Q: An arginine sits beside a stretch of leucines and valines on the helical surface of large ribosomal subunit protein uL29 from Ehrlichia canis. That protein is the target, with this sequence: MDIVDIRSKTSDELRELLASLRKELVDAVLNRKIDKSGNHFYCVNIKRDIARVLTVLNERKKEERHV

The starting design, a 94-residue minibinder, is: GLSPDERMEEIIVKLILKRAKEMGISLEELKNNPDFIKAFSVALVKPEEGAEELEKTKDEEEQFNIFAKIVRKEEPNASEVYIKLGFDVYKIQQ

Predicted complex (target, then binder):
């Protein structure tokens, strides 16, 4: 997911997305052994998206305190 | 062969399977538990707050307390048992 797409979402939408991504990460790692993961970069992409969402949420939290 | 990241994930999976067996719970129950999902995510993805403090601390007991605090920011009632499982995943990567 592109950072522009992430920044276009509300904070509530980002928290919902974060919960979904975290669930996907658990499934991707723990299901790897049986379901062939045709794309072993899938976990890396999920981790990157989680990190980006957390960054945006943290930025918004800091901005709220300065106004 | 497996990349270093793929080897680490295999080690993590083996750890979780062992812990689930010790706890007497199914892997499916773990995968759907909100406390575990959060703690697992915190162990694998650098948190927005607390990561620097966690990286600086050498005392394992204090590391656990910091890790637990990070998890409980969003899951205030998270069970210590699931937080500890996530912490084990964090520590095995060190």
């Amino acid at each position: 997911m592109d950072i522009v797409d992430i920044r276009s979402k509300t904070s509530d939408e980002l928290r919902e997305l974060l919960a979904s991504l975290r669930k996907e990460l658990v499934d991707a790692v723990l299901n790897r052994k049986i379901d062939k993961s045709g794309n072993h970069f899938y976990c890396v992409n999920i981790k990157r998206d989680i990190a980006r969402v957390l960054t945006v949420l943290n930025e918004r939290k800091k901005e709220e305190r300065h106004v | 062969g497996l990349s270093p990241d793929e080897r680490m994930e295999e080690i993590i999976v083996k750890l979780i399977l062992k812990r689930a067996k010790e706890m007497g719970i199914s892997l499916e129950e773990l995968k759907n538990n909100p406390d575990f999902i959060k703690a697992f995510s915190v162990a694998l993805v650098k948190p927005e707050e607390g990561a620097e403090e966690l990286e600086k601390t050498k005392d394992e007991e204090e590391q656990f307390n910091i890790f637990a605090k990070i998890v409980r920011k969003e899951e205030p009632n998270a069970s210590e048992v699931y937080i500890k499982l996530g912490f084990d995943v964090y520590k095995i990567q060190q």

How do they meet?

A: Every structure and binding effect here is computed, and none is measured. The arginine, target R22, meets the binder's third and fifth helices. The binder's first three helices cover target L25, V26, V29 and L30, and the following loop reaches target I50, A51 and L54. Each step makes its replacements in the running best binder.

Q: Binder L44, in helix 3, rests against target L25 and K47, and loop residue E49 forms a salt bridge with target K61. What do L44→W and E49→Q do to binding?

A: Predicted binding weakens. W44 adds target V29, but Q49 has no steady partner, and the binder loses contacts with target L30 and L54. The large ring may shift its neighbors, though the two effects cannot be separated.

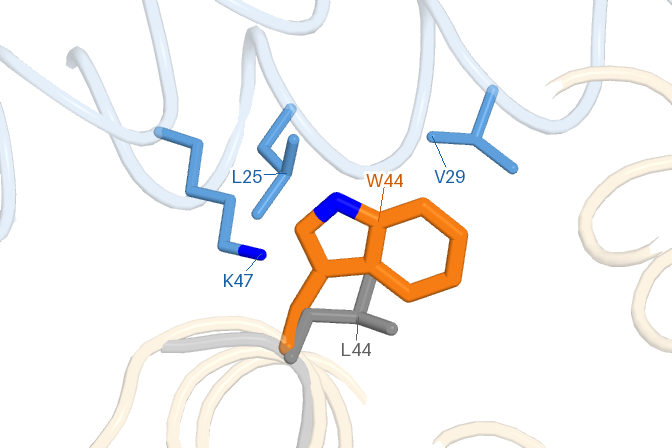
L44→W with target L25, V29 and K47; old side chains are gray, new ones orange and target residues blue. These views use one predicted model apiece and draw its polar contacts as dashes; some don't hold up in repeat predictions, and the text doesn't count them.

Q: Binder K31, in helix 2, lies across target V26 and L30 and hydrogen-bonds to N31 and, through backbone, K23. Binder F36, in helix 3, also covers V26 and L30. Do K31→V and F36→I leave binding unchanged?

A: No, predicted binding drops sharply, and no reliable complex emerges. Two shorter, branched side chains may cover that hydrophobic patch poorly.

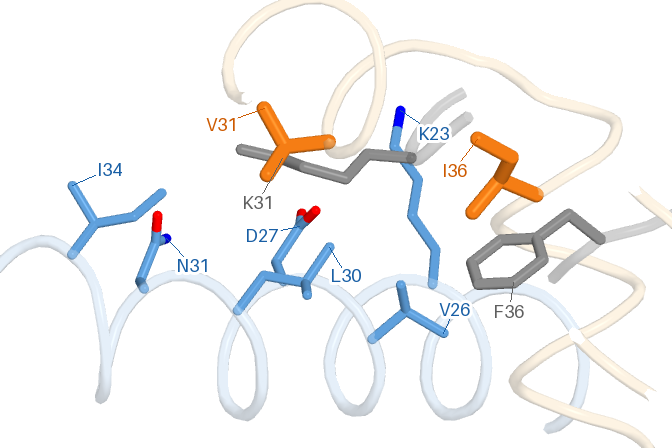
K31→V and F36→I near target K23, V26, L30 and N31.

Q: Binder E9 pairs with target R32, F40 covers target L25, V26 and V29, and S41 and E74 make polar bonds to target R22. Should E9→W, F40→M, S41→Y and E74→Y be considered a gain of binding?

A: No, a large loss is predicted, with the binder's placement uncertain. Removing a well-packed ring and both polar partners of R22 could each contribute.

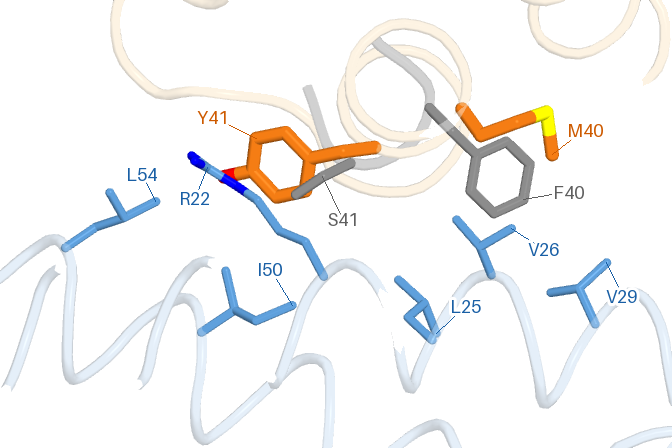
S41→Y and F40→M near target R22, L25, V26 and V29.

Q: Binder V13, in helix 1, touches target V29 and L30, and L27 grazes L30. Binder L44 meets target L25 and K47, and E48 meets target L54 and N58. Is the set V13→W, L27→V, L44→F and E48→M an upgrade?

A: No, a predicted downgrade. V27 settles against L30 and F44 keeps the leucine's partners, but W13 loses V29, M48 only brushes L54, and the backbone bond to target K23 disappears. The rings may be too bulky to seat well.

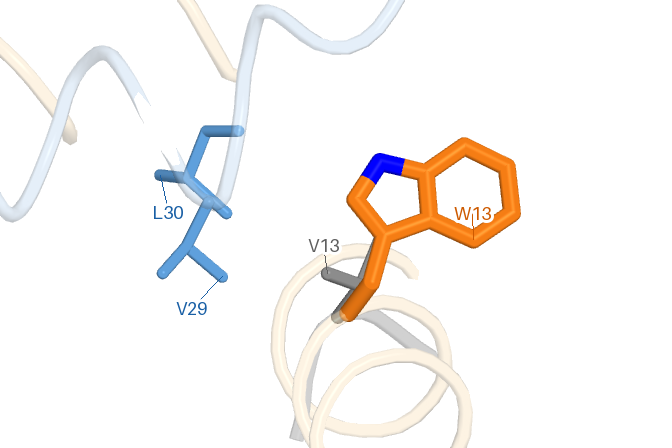
V13→W beside target V29 and L30.

Q: Binder V13 sits on target V29 and L30, and loop residue V45 on target K47, I50 and A51. Do V13→F and V45→Q gain or lose affinity?

A: They lose predicted affinity. F13 misses V29, as tryptophan did, and Q45 keeps only I50. Other contacts with target L25, K47 and L54 go too. Compact hydrophobic side chains seem to suit both spots.

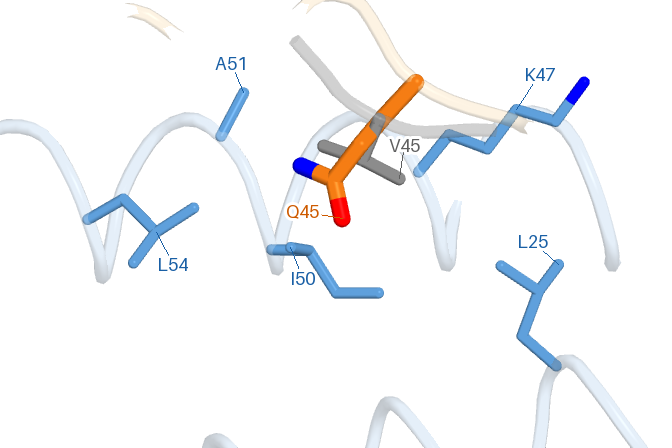
V45→Q near target K47, I50 and A51.

Q: Binder V13 and K31 share target L30, S41 hydrogen-bonds to target R22, and E48 lies on target L54 and N58. What follows from V13→M, K31→Y, S41→W and E48→L?

A: Predicted binding becomes much weaker, with no dependable arrangement. This is another large loss with a ring at binder position 41, suggesting little room beside R22, though neither case isolates it.

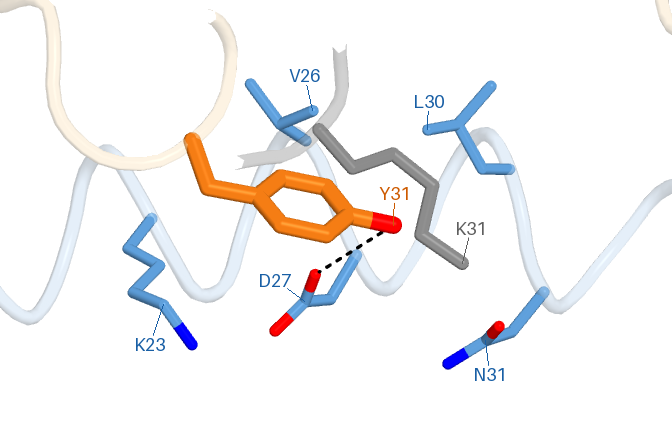
K31→Y near target K23, V26, L30 and N31.

Q: Binder I37, in helix 3, touches target R22, K23 and V26, while E48 touches target L54 and N58. Do I37→Q and E48→F leave binding unchanged?

A: Yes, about unchanged in the prediction, so the running best stays. Q37 keeps all three partners, perhaps because glutamine can lie along long charged side chains. F48 meets target L54 and T55, while the K23 backbone bond and binder F36's contact with L30 lapse.

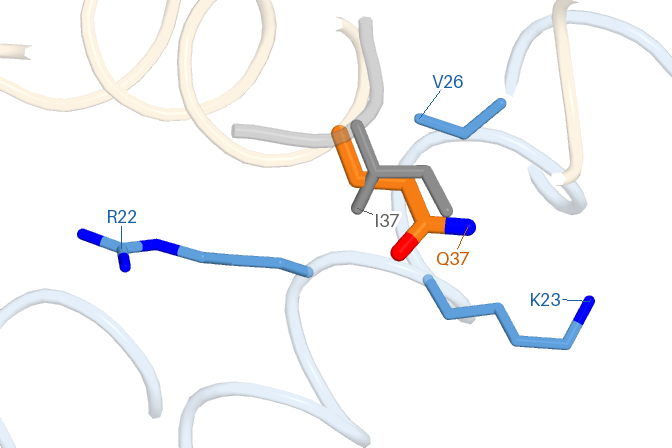
I37→Q with target R22, K23 and V26.

Q: Binder E9, in helix 1, has its salt bridge to target R32, and K31 spans target K23, V26, L30 and N31. Do E9→Y and K31→E make a gain-of-binding variant?

A: No, the predicted effect is roughly neutral, and neither is kept. Y9 finds target V29 and C43. E31 retains the backbone bond but loses its packing and approaches the like charge of target D27. A gain at one position may offset a cost at the other.

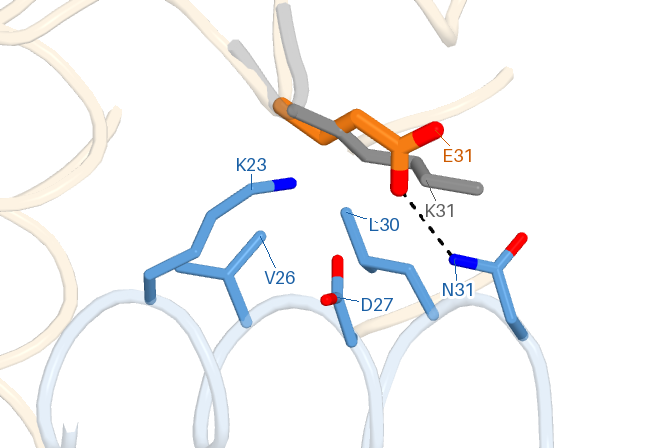
K31→E near target K23, D27 and N31.

Q: Binder I16, in helix 1, shares target L30 with K31, which also reaches target K23, V26 and N31. Are I16→L and K31→V an upgrade?

A: No, a modelled downgrade. V31 touches V26 and L30 but makes neither hydrogen bond, L16 only skims L30, and binder F36 leaves it. Thinner cover over L30 and the missing bonds probably both matter.

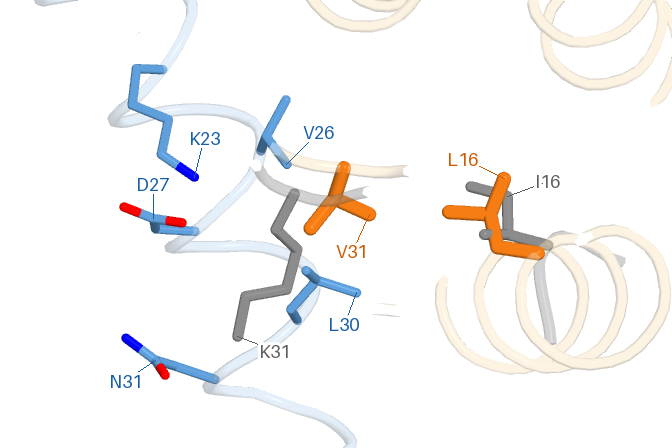
K31→V and I16→L near target K23, V26, L30 and N31.

Q: Binder K38, in helix 3, lies against target R22, positive beside positive, and K31 has its two hydrogen bonds. Do K31→Y and K38→E gain or lose affinity?

A: They lose computed affinity, although E38 forms a salt bridge with R22. Y31 lies on target K23, V26, D27 and N31 without either bond, and binder E48 leaves target L54 and N58. The new charge pair apparently cannot make up for the losses.

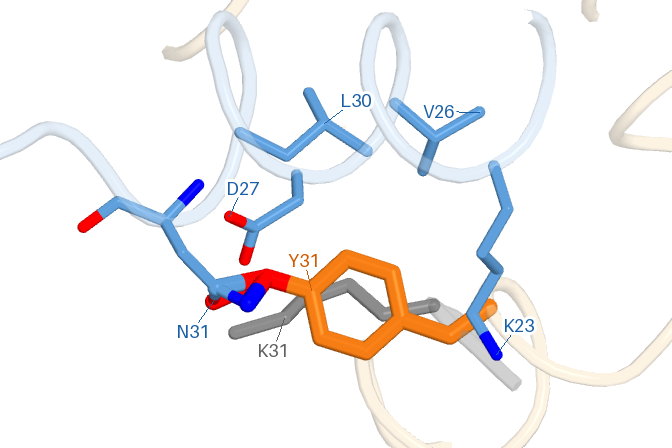
K31→Y with target K23, V26, D27 and N31.

Q: With binder K31 still across target V26 and L30, and K38 against target R22, what do K31→A and K38→Y do?

A: Predicted binding hardly changes, and the running best stands. A31 keeps only the backbone bond to target K23, while Y38 rests on R22 without repelling it. The lysine side chain at 31 looks dispensable, unless Y38 compensates.

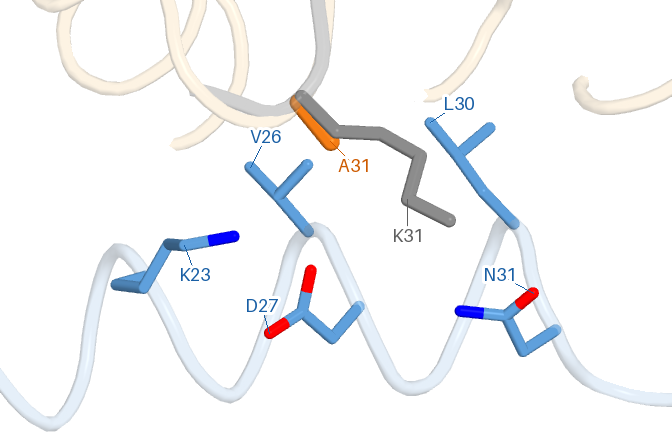
K31→A near target K23, V26 and L30.

Q: In the binder's loop, P47 has no steady partner and E49 pairs with target K61. Do P47→A and E49→Y leave binding unchanged?

A: No, predicted binding rises, and this becomes the running best. A47 contacts target A51, while Y49 makes no lasting contact. Binder E48 trades target N58 for a salt bridge with R22, S41 loses its bond to R22, and V45 leaves A51. Removing the rigid proline may let the loop settle differently.

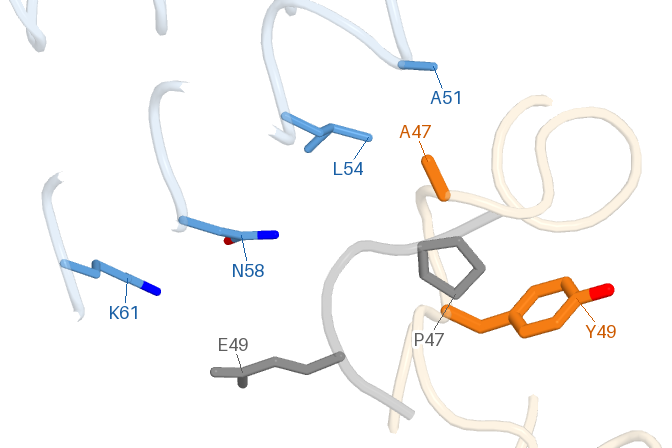
P47→A and E49→Y near target A51, L54, N58 and K61.

Q: Binder E9 now only grazes target R32 and C43, and S79, in a later loop, has no steady target contact. Do E9→L and S79→E count as a gain?

A: No, a large loss is predicted, without a trustworthy complex. The old contacts do not explain it. S79 precedes a helix and might stabilize its start, but that is conjecture.

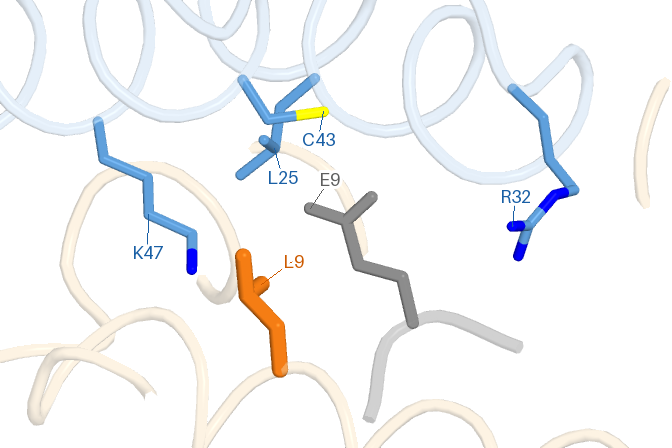
E9→L, overlaid on the earlier design's pose, near target L25, R32, C43 and K47.

Q: Binder N32, in helix 2, brushes target K23, and E48 pairs with target R22 and touches L54. Are N32→Y and E48→N an upgrade?

A: No, a predicted downgrade. Y32 finds no partner, and N48 barely reaches R22 and L54. Yet binder S41 and V45 recover their lost contacts and Y49 meets target N58, so the cause is unclear.

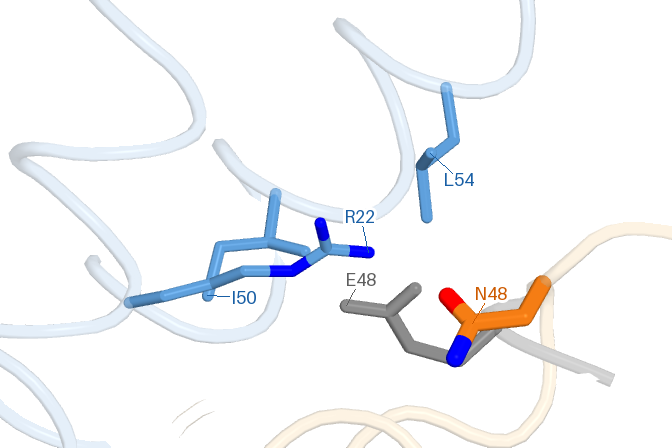
E48→N near target R22, I50 and L54.

Q: Binder I16 touches target L30, F36 target V26, L44 target L25 and K47, and V45 target K47 and I50. Do I16→D, F36→H, L44→V and V45→H gain or lose affinity?

A: They lose a great deal of predicted affinity, leaving the binding mode uncertain. Three hydrophobic contacts turn polar or charged and a fourth shrinks, which probably makes the surface costly to bury.

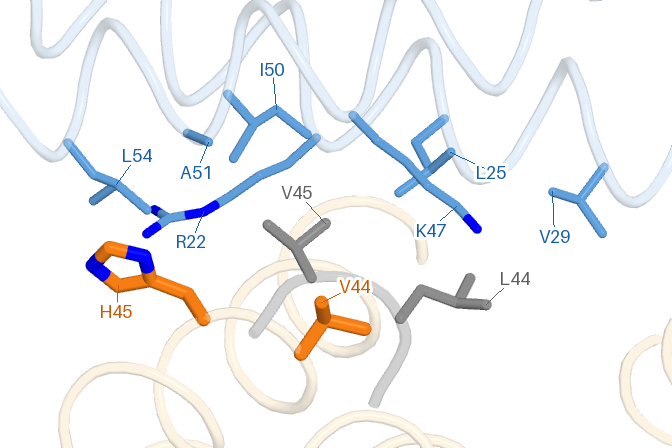
V45→H and L44→V, overlaid on the earlier design's pose, near target L25, K47 and I50.

Q: Binder E9 skims target R32 and C43, K38 lies against target R22, E48 meets R22 and L54, and V81, in helix 6, has no steady partner. What do E9→L, K38→L, E48→G and V81→K do?

A: Predicted binding strengthens, and all four enter the running best. L9 nestles against target V29, R32 and C43, and L38 removes a positive charge beside R22. G48 gives up the salt bridge, K81 makes no steady contact, and binder S41 and V45 regain their bond to R22 and contact with A51. Added packing and less repulsion are plausible causes, though neither is isolated. E9→L is evidently tolerated here, which casts suspicion on S79→E in the earlier loss.

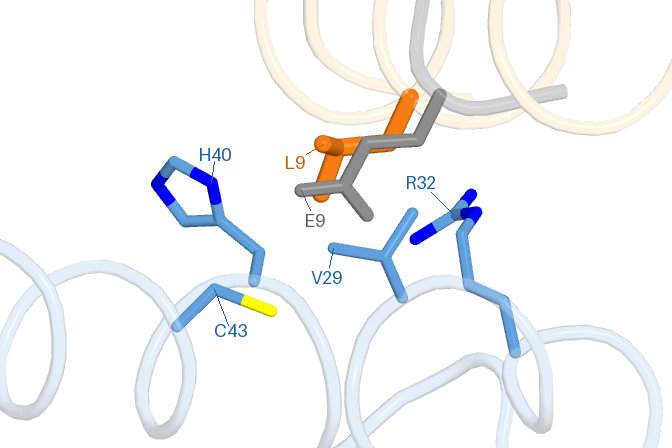
E9→L with target V29, R32, H40 and C43.

Q: Binder L2 has no steady target contact, and F40 covers target L25, V26 and V29. Do L2→K and F40→A leave binding unchanged?

A: No, predicted binding falls steeply, and the complex cannot be placed with confidence. Alanine probably leaves a hollow where the ring sat, although L2→K may contribute.

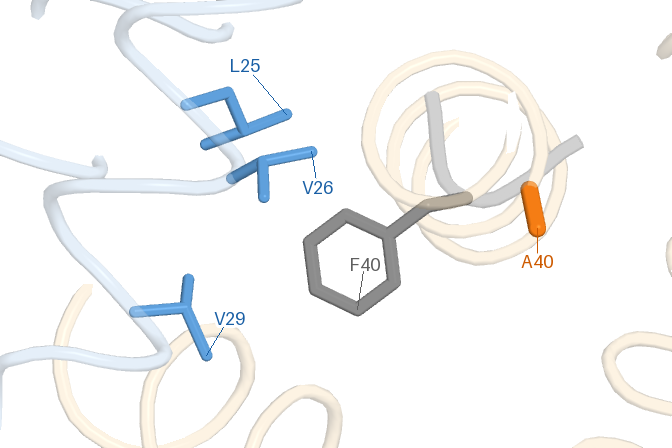
F40→A, overlaid on the earlier design's pose, near target L25, V26 and V29.

Q: Which design is best overall?

A: The one carrying E9→L, K38→L, P47→A, E48→G, E49→Y and V81→K. It is predicted to bind better than the start, with a confidently modelled interface. Its sequence is: GLSPDERMLEIIVKLILKRAKEMGISLEELKNNPDFILAFSVALVKAGYGAEELEKTKDEEEQFNIFAKIVRKEEPNASEKYIKLGFDVYKIQQ

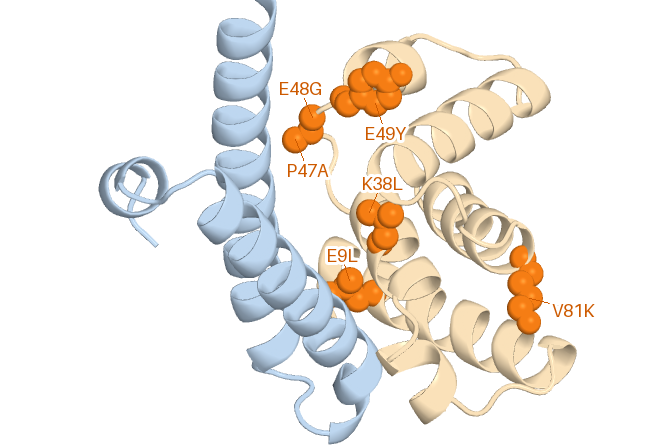
The final complex, with the target pale blue, the binder pale orange and changed side chains as orange spheres.

Q: What does this target want from a binder?

A: The predictions favor hydrophobic cover over target L25, V26, V29 and L30: phenylalanine at binder positions 36 and 40, with aliphatic side chains at 9, 13, 16 and 44. In the binder's loop, small nonpolar V45 and A47 suit target I50, A51 and L54.

Around that core, they favor binder S41 and E74 as polar partners for target R22, an uncharged residue at 38, and a residue at 31 that preserves the backbone bond to target K23. The starting salt bridges to target R32 and K61 appear expendable.

They disfavor rings at binder positions 13, 41 and 44, shrinking F36 or F40, and polar groups at 16 or 45. Since replacements always come in groups, each preference remains an inference.